Mutating an antibody Fv against the UPF0250 protein CMD83_07150

The target was the UPF0250 protein CMD83_07150 from a Gammaproteobacteria bacterium.

Target sequence: MADDEAPRIEFPCDYPIKVIGDAVPDFLEQVVAIVRTYDDSLTAERITERDSRKGNYRSVTMRVHVLSEAQLQPMFNELKAISAVRMVL

Starting Fv, numbered sequentially along each chain: VH: EVQLQQSGPELVKPGASVKISCKASGYDVTFYGMNWMKQSPEKSLEWIGEILFIFGSTTDNQKFKAKATLTVDKSSSTAYMQLKSLTSEDSAVYYCARLSGYYWGQGTSVTVSS VL: DIVLTQSPASLAVSLGQRATISCRASESFGEPHGPLFQWYQQKPGQPPKVLIYAASTLQSGVPARFSGSGSGTDFSLNIHPVEEDDIAMYFCQQSRKYPVTFGGGTKLEIK

The two are predicted to dock like this:
């Protein structure tokens, strides 16, 4: 019988991060500026940006190369501090 | 140093089109937007729209949606604005700007002859 | 659209005195972390130059005699002491909500 184990994330990995906020000019630039201090290899093909149906909200989804679990909380804190950001997932 | 260099003055006939360029230098344009503004002779400023280099996607002021078309050429770090069906009311100075950091081009005067 | 109403439309001030320019927004921006609100100076034949960003933060290289204040719907630019180099047009701008909008401008003159 195979043992069941809880899934876990092993680092380094490409970690999915979604940043949701108000649709303002420079939203992408502000998000990417922070993420690139943690992952300087971030490129356009790992990023998507979408607006809500009414255009009031904007999300940026990234696959970020994260070296350790310890990097996540500081990066999330910096992203949450962006004026337009409402949620980081 | 960040610089935005716009194309030179345009003198055009009513009904024609004009395409204004804005060449960016001193930074990687990939993750930035380029914004366009119109300044009328009465000195009021109006935002036309924003285009992102990374995707070519725009956020447009509804007032200018039928008048202006924004495009980018990422390989040359150049943004473009095409104004069509020109009338005397389109005579103005047009600016490109990177609003992150508040960098403005020198302006492009468009004069539509009556 | 957020309408920005500047007052006065023109202002004449003696050298060394205080100039105050007001900008009133048609609605609060509703920002979670602070206003995206700027003041620009524009001299003839030149593009706008930012003086103040985030309502009250002085841009690098701008003299300390410029200051900005305000929140919600009411914002002010102060110039004290006024110098001859300050003869220009001044614009407020919000960049919190699309479309980006500007005030109608204030012409500052020396009397």
């Amino acid at each position: 019988m195979a043992d069941d184990e809880a899934p876990r994330i092993e680092f380094p990995c490409d970690y999915p991060i979604k940043v949701i906020g108000d649709a303002v000019p420079d939203f992408l630039e502000q998000v990417v500026a922070i993420v690139r201090t943690y992952d300087d290899s971030l490129t356009a093909e790992r990023i998507t940006e979408r607006d809500s149906r009414k255009g009031n909200y904007r999300s940026v989804t990234m696959r970020v190369h994260v070296l350790s679990e310890a990097q996540l909380q500081p990066m999330f804190n910096e992203l949450k501090a962006i004026s337009a950001v409402r949620m980081v997932l | 140093e960040v610089q935005l260099q716009q194309s030179g003055p345009e003198l055009v006939k009513p009904g024609a089109s004009v395409k204004i360029s804005c060449k960016a230098s001193g930074y990687d344009v990939t993750f930035y937007g380029m914004n366009w503004m119109k300044q009328s002779p009465e000195k009021s400023l109006e935002w036309i729209g924003e285009i992102l280099f990374i995707f070519g996607s725009t956020t447009d002021n509804q007032k200018f949606k039928a008048k202006a078309t924004l495009t980018v050429d990422k390989s040359s770090s150049t943004a473009y604005m095409q104004l069509k069906s020109l009338t005397s009311e389109d005579s103005a100075v047009y600016y490109c700007a990177r609003l992150s950091g508040y960098y403005w081009g020198q302006g492009t005067s468009v004069t539509v002859s009556s | 659209d957020i309408v920005l109403t500047q007052s006065p439309a023109s202002l004449a001030v003696s050298l060394g005195q205080r100039a105050t320019i007001s900008c009133r927004a048609s609605e609060s921006f509703g920002e979670p972390h602070g206003p995206l609100f700027q003041w620009y100076q524009q001299k003839p034949g030149q593009p706008p130059k930012v003086l103040i960003y985030a309502a009250s933060t002085l841009q690098s290289g701008v003299p300390a005699r410029f200051s900005g204040s305000g929140s919600g719907t009411d914002f002010s630019l102060n110039i004290h002491p006024v110098e001859e180099d300050d003869i220009a047009m001044y614009f407020c701008q919000q960049s919190r909500k699309y479309p980006v909008t500007f005030g109608g401008g204030t012409k500052l003159e020396i009397k």

Structures and outcomes alike were computed by a predictive model, with nothing measured in an assay.

The first candidate carried VH G33A + VL H33Y, in CDR-H1 and CDR-L1. The starting Fv had no reliable position on the target, so its residues had no assignable contacts. The pair was disfavored by the calculation. The mutant could not be placed reliably either, and the starting Fv remained the current lead.

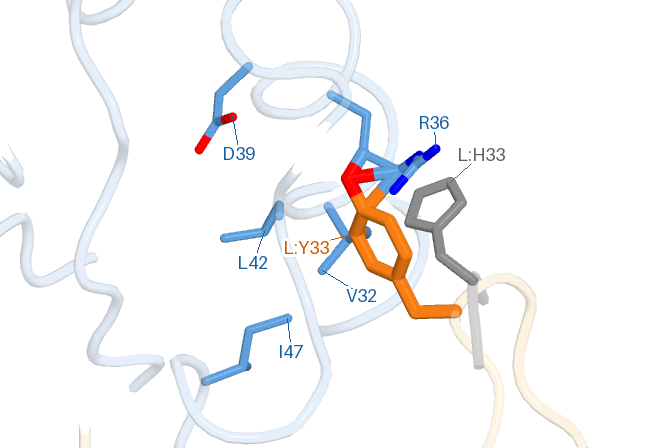
VL H33Y near target V32, R36 and L42, with the old binder laid onto the new pose, the old side chain gray, the new one orange and target residues blue. Only one of the repeated predictions is pictured each time, with dashes for its possible hydrogen bonds; the discussion ignores those that don't recur across predictions.

The second candidate, VL E31P + VL H33Y, replaced two CDR-L1 residues whose partners were unknown. Predicted affinity decreased. Proline removed a negative charge and would restrict the loop backbone, but no dependable complex emerged to link either effect to the result.

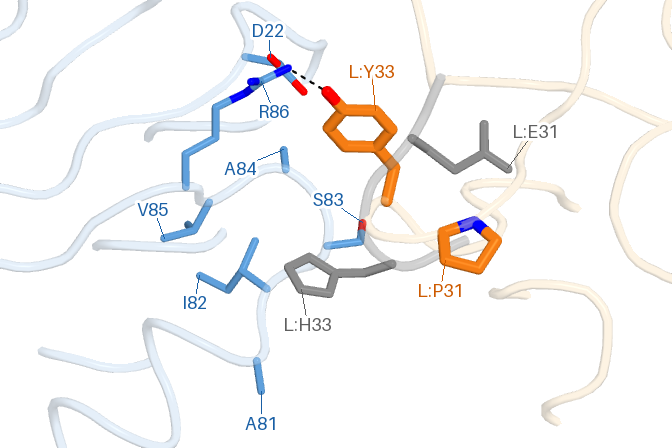
VL E31P + VL H33Y near target D22, S83 and R86.

Next came VH I54L + VL G34N, which moved a side-chain branch in CDR-H2 and replaced a flexible glycine in CDR-L1. These mutations were predicted to weaken binding. The binding geometry stayed uncertain and offered no explanation.

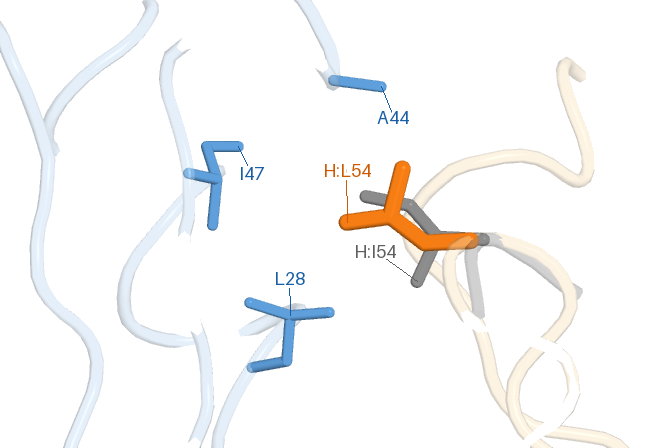
VH I54L with target L28, A44 and I47.

VL P32L + VL S95F exchanged a CDR-L1 proline and a CDR-L3 serine, neither with defined contacts, for larger hydrophobic residues. The calculation disfavored this candidate, and the added nonpolar surface did not settle the Fv on any one site.

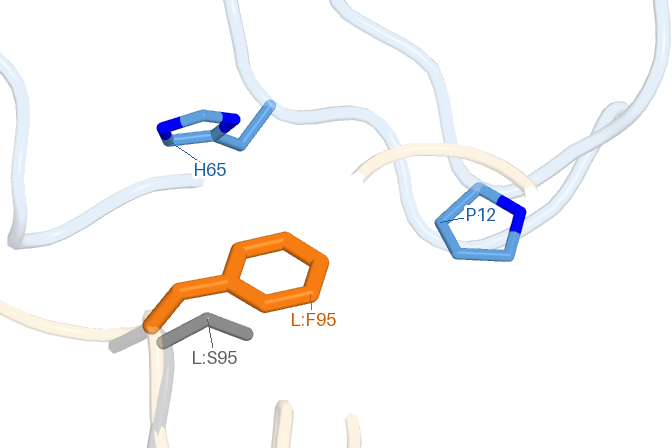
VL S95F near target P12 and H65, with the old binder laid onto the new pose.

VH E50V + VL-unchanged partner mutation VH L99R removed an acid from CDR-H2 and put a base into CDR-H3. Predicted affinity fell. The Fv had become more positive, but its placement on the target remained unresolved.

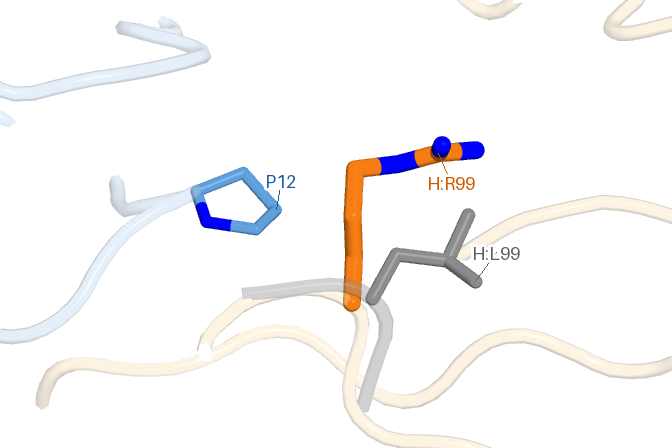
VH L99R near target P12, with the old binder superposed on the new pose.

In VH E50L + VH F55Y, the same glutamate became leucine and a CDR-H2 phenylalanine gained a hydroxyl. Binding was predicted to weaken, again without trustworthy contacts. Both hydrophobic replacements of VH E50 had come with a second mutation, so the loss of the acid could not be blamed alone.

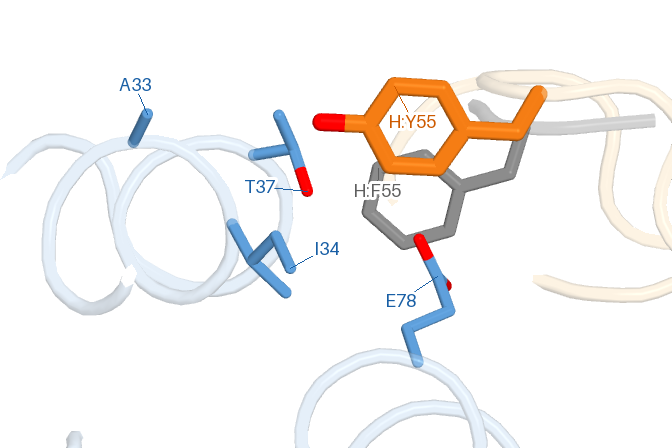
VH F55Y near target A33, I34 and T37, with the old binder laid onto the new pose.

The seventh candidate, VH F31I + VH S100N, replaced an aromatic ring in CDR-H1 and a small polar residue in CDR-H3. It was disfavored by the calculation. Neither the old nor the new complex was certain enough to suggest why.

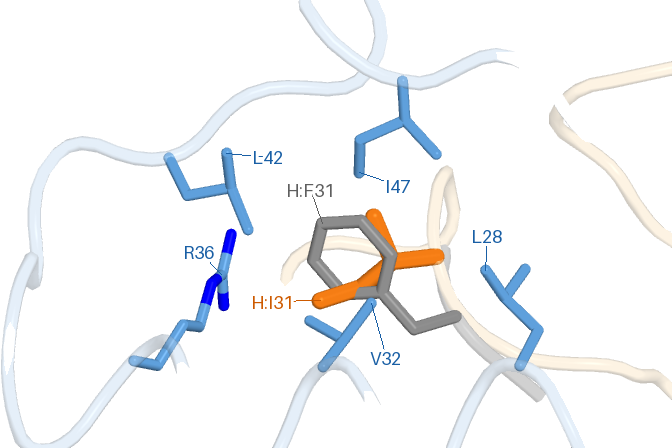
VH F31I with target V32, R36 and I47.

VL R96S + VL Y98F took a positive charge and a hydroxyl from CDR-L3, groups with no established partners in the current lead. Predicted affinity decreased, and the orientation of the Fv was still undetermined.

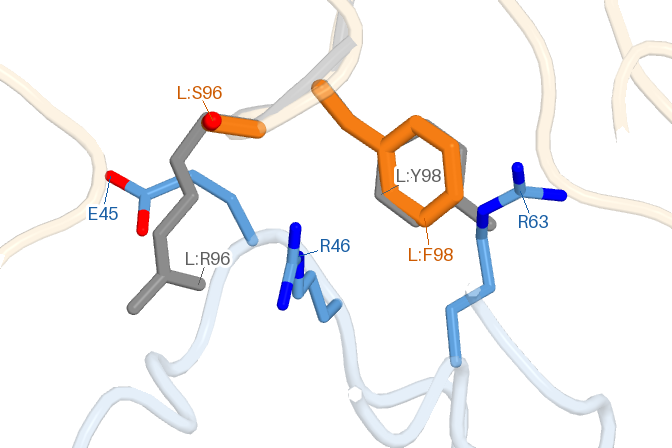
VL R96S + VL Y98F near target E45, R46 and R63, with the old binder superposed on the new pose.

VH Y32G + VH L99P exchanged two bulky residues in CDR-H1 and CDR-H3 for glycine and proline. The pair was predicted to weaken binding. Both mutations could alter loop shape, but there was no credible complex in which to check this. The starting Fv was still the current lead.

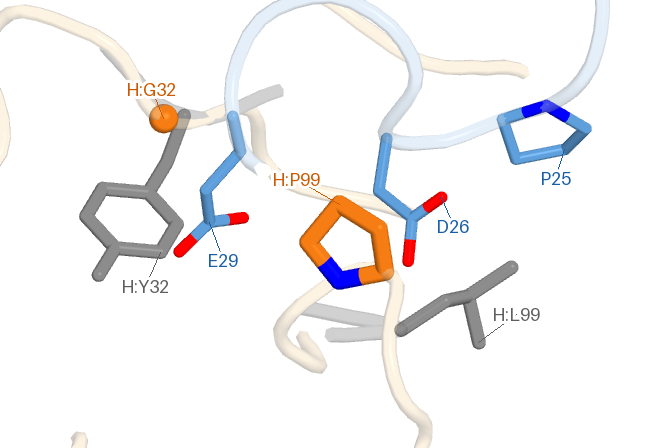
VH Y32G + VH L99P near target P25, D26 and E29.

VH G33A + VH L52K added a methyl group in CDR-H1 and a positive charge in CDR-H2, at positions with no assignable contacts. Predicted affinity increased greatly, and the Fv now took up a well-defined position. VH A33 made a backbone hydrogen bond to target E29, in a helix. VH K52 lay against target L28 and E49 and formed a salt bridge with the latter, a strand residue, although it also came close to the like charge of target R58.

Lysine plausibly suited this spot because its hydrocarbon stem could cover a leucine while its amine paired with a glutamate. VH G33A had not produced a defined complex in the first candidate, but it had a different companion there, so neither mutation could take sole credit. Both were carried forward in the new current lead.

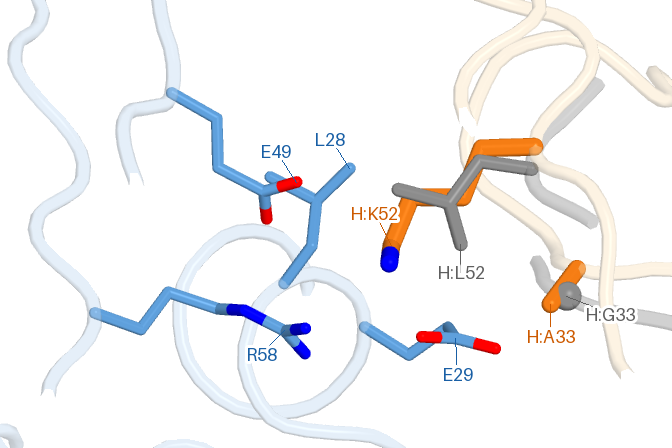
VH G33A + VH L52K with target L28, E29, E49 and R58.

The next candidate was VH F31I + VH A33Y. In the current lead, VH F31 rested against target V32, R36, T43 and I47, while VH A33 made its backbone bond to target E29. The calculation strongly disfavored the pair, and the defined binding mode disappeared. Tyrosine may have been too large for a position so close to the helix, or isoleucine may have covered less of the surface beneath the ring. The two effects could not be separated.

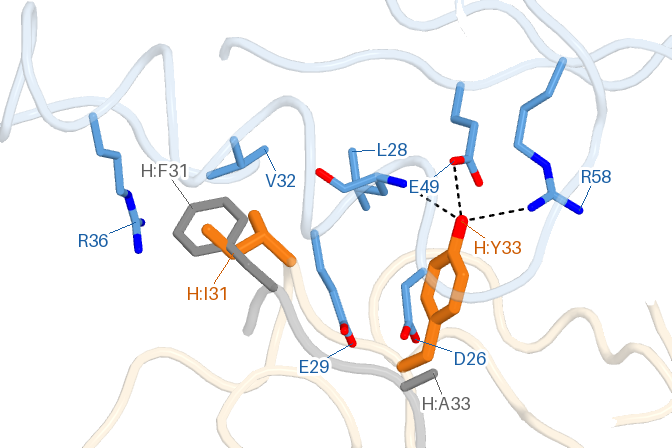
VH F31I + VH A33Y with target E29, V32 and R36.

VH S100R + VL L36Y changed a CDR-H3 serine that only grazed target D26 and E29, and a CDR-L1 leucine with no consistent contact. This candidate was favored by the calculation. VH R100 formed a salt bridge with target D26 and lay along target E29 and Q30, while VL Y36 made a hydrogen bond to target Q30. The longer side chains probably reached polar partners that the old ones could scarcely engage, with arginine complementing an acidic patch. Their separate shares were unknown, and both joined the current lead.

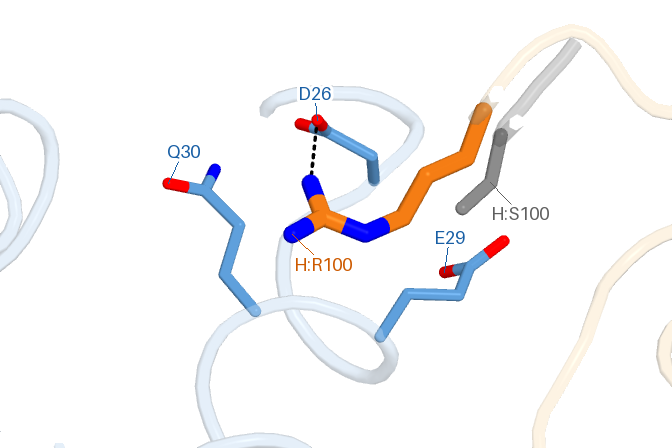
VH S100R with target D26, E29 and Q30.

VH T30I + VL H33Y followed. VH T30 had no lasting contact with the target, and VL H33 merely brushed target S83. Predicted affinity was essentially unchanged. VH I30 now met target A44, VL Y33 leaned on target S83, and VH F31 gained contact with target L42. These additions, all on target loops, may have been too peripheral to matter, and the current lead was retained.

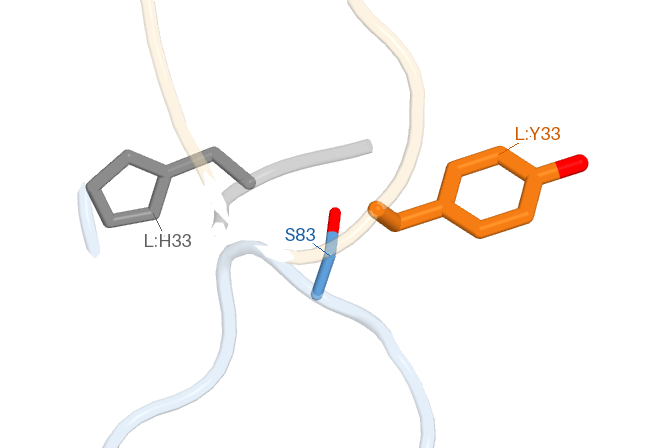
VL H33Y beside target S83, with the old binder laid onto the new pose.

VH R100L + VL V100S replaced the arginine that paired with target D26 and contacted target E29 and Q30, along with a CDR-L3 valine in marginal contact with target P25. Binding was predicted to weaken sharply. VH L100 kept only the contact with target E29, VL S100 had no regular partner, and VH F55 lost its contacts with target T48 and E49. The missing salt bridge was a likely cause, although the VL mutation might also have disturbed how the loops were supported. Neither was kept.

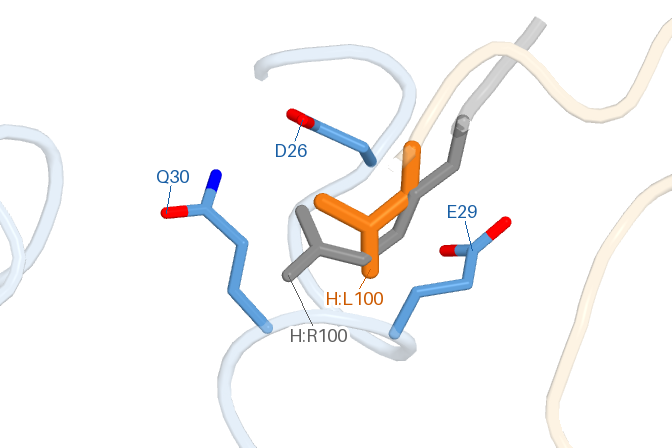
VH R100L with target D26, E29 and Q30.

In VH T59W + VL P32L, the CDR-H2 threonine had made only glancing contact with target R58, and the CDR-L1 proline had no persistent partner. The calculation showed no clear preference. Tryptophan engaged target R58 no more closely, and leucine found no partner, which suggested that both positions lay outside the main interface. VH K52 lost its contact with target L28 at no evident cost, hinting that its salt bridge mattered more. The current lead stood.

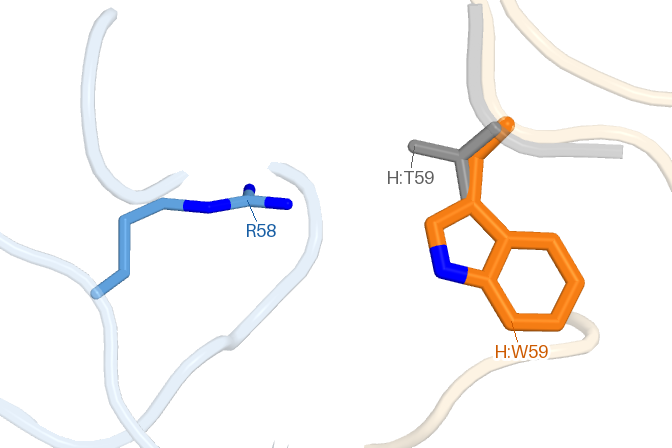
VH T59W beside target R58.

VH K52G + VL Y98W altered the lysine that contacted target L28 and E49, and a CDR-L3 tyrosine that lay against target V24, P25 and R58 and hydrogen-bonded to that arginine. Predicted affinity decreased steeply, and the Fv could no longer be placed with confidence. Glycine could not form the salt bridge to target E49, while tryptophan was bulkier than tyrosine and lacked its hydroxyl. Either change might have undone the interface, and both were discarded.

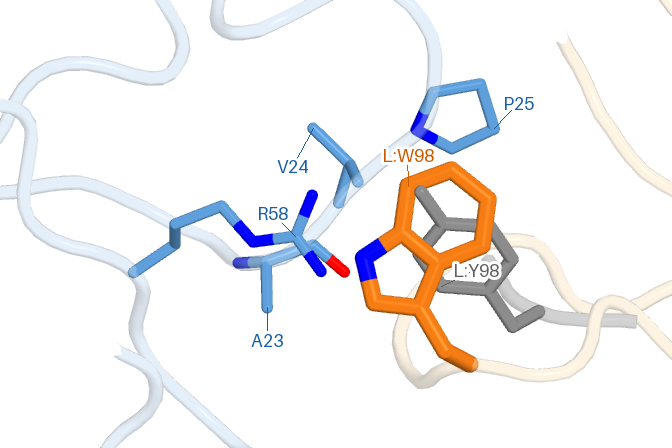
VL Y98W with target V24, P25 and R58.

VH F55G + VL V100W changed the CDR-H2 ring that covered target strand residues I47, T48 and E49, and the valine just within reach of target P25. The candidate was strongly disfavored by the calculation and had no well-defined binding mode. Removing the ring may have left the strand uncovered, or tryptophan may have crowded CDR-L3.

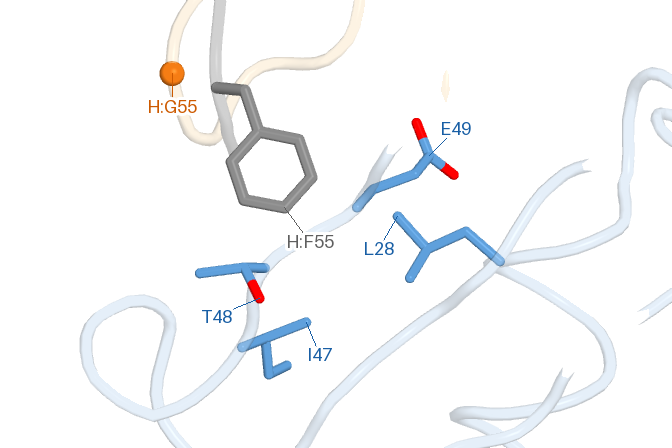
VH F55G near target I47, T48 and E49, with the variant laid onto the earlier design's pose.

The best design overall was therefore the twelfth candidate, which differed from the start by VH G33A + VH L52K + VH S100R + VL L36Y. It had a confidently modelled interface and far higher predicted affinity than the starting Fv.

Final sequence: VH: EVQLQQSGPELVKPGASVKISCKASGYDVTFYAMNWMKQSPEKSLEWIGEIKFIFGSTTDNQKFKAKATLTVDKSSSTAYMQLKSLTSEDSAVYYCARLRGYYWGQGTSVTVSS VL: DIVLTQSPASLAVSLGQRATISCRASESFGEPHGPYFQWYQQKPGQPPKVLIYAASTLQSGVPARFSGSGSGTDFSLNIHPVEEDDIAMYFCQQSRKYPVTFGGGTKLEIK

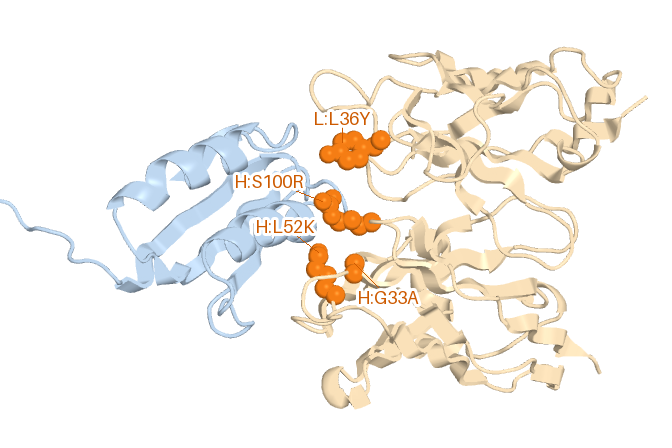
The whole final complex, with the target pale blue, the binder pale orange and the side chains that differ from the start as orange spheres.

For this target, the predictions favored complementary charges combined with aromatic and aliphatic packing. Long basic side chains suited VH 52 and VH 100, opposite target E49 and D26. A small residue at VH 33 and a hydrogen-bonding tyrosine at VL 36 accompanied them, meeting target E29 and Q30. Two inherited salt bridges, VH D28 with target R36 and VL R96 with target D22, were also present, though untested in this binding mode.

The modelled packing came from VH F31 on target V32, R36 and I47, VH Y32 on target E29, VH I54 on target A44 and I47, VH F55 along target I47 to E49, and VL Y98 on target V24, P25 and R58. The predictions argued against removing the charges at VH 52 and VH 100, replacing the rings at VH 31, VH 55 and VL 98, or adding bulk at VH 33 and VL 100, although each warning rested on paired mutations. Larger hydrophobic residues at the margins brought no predicted gain.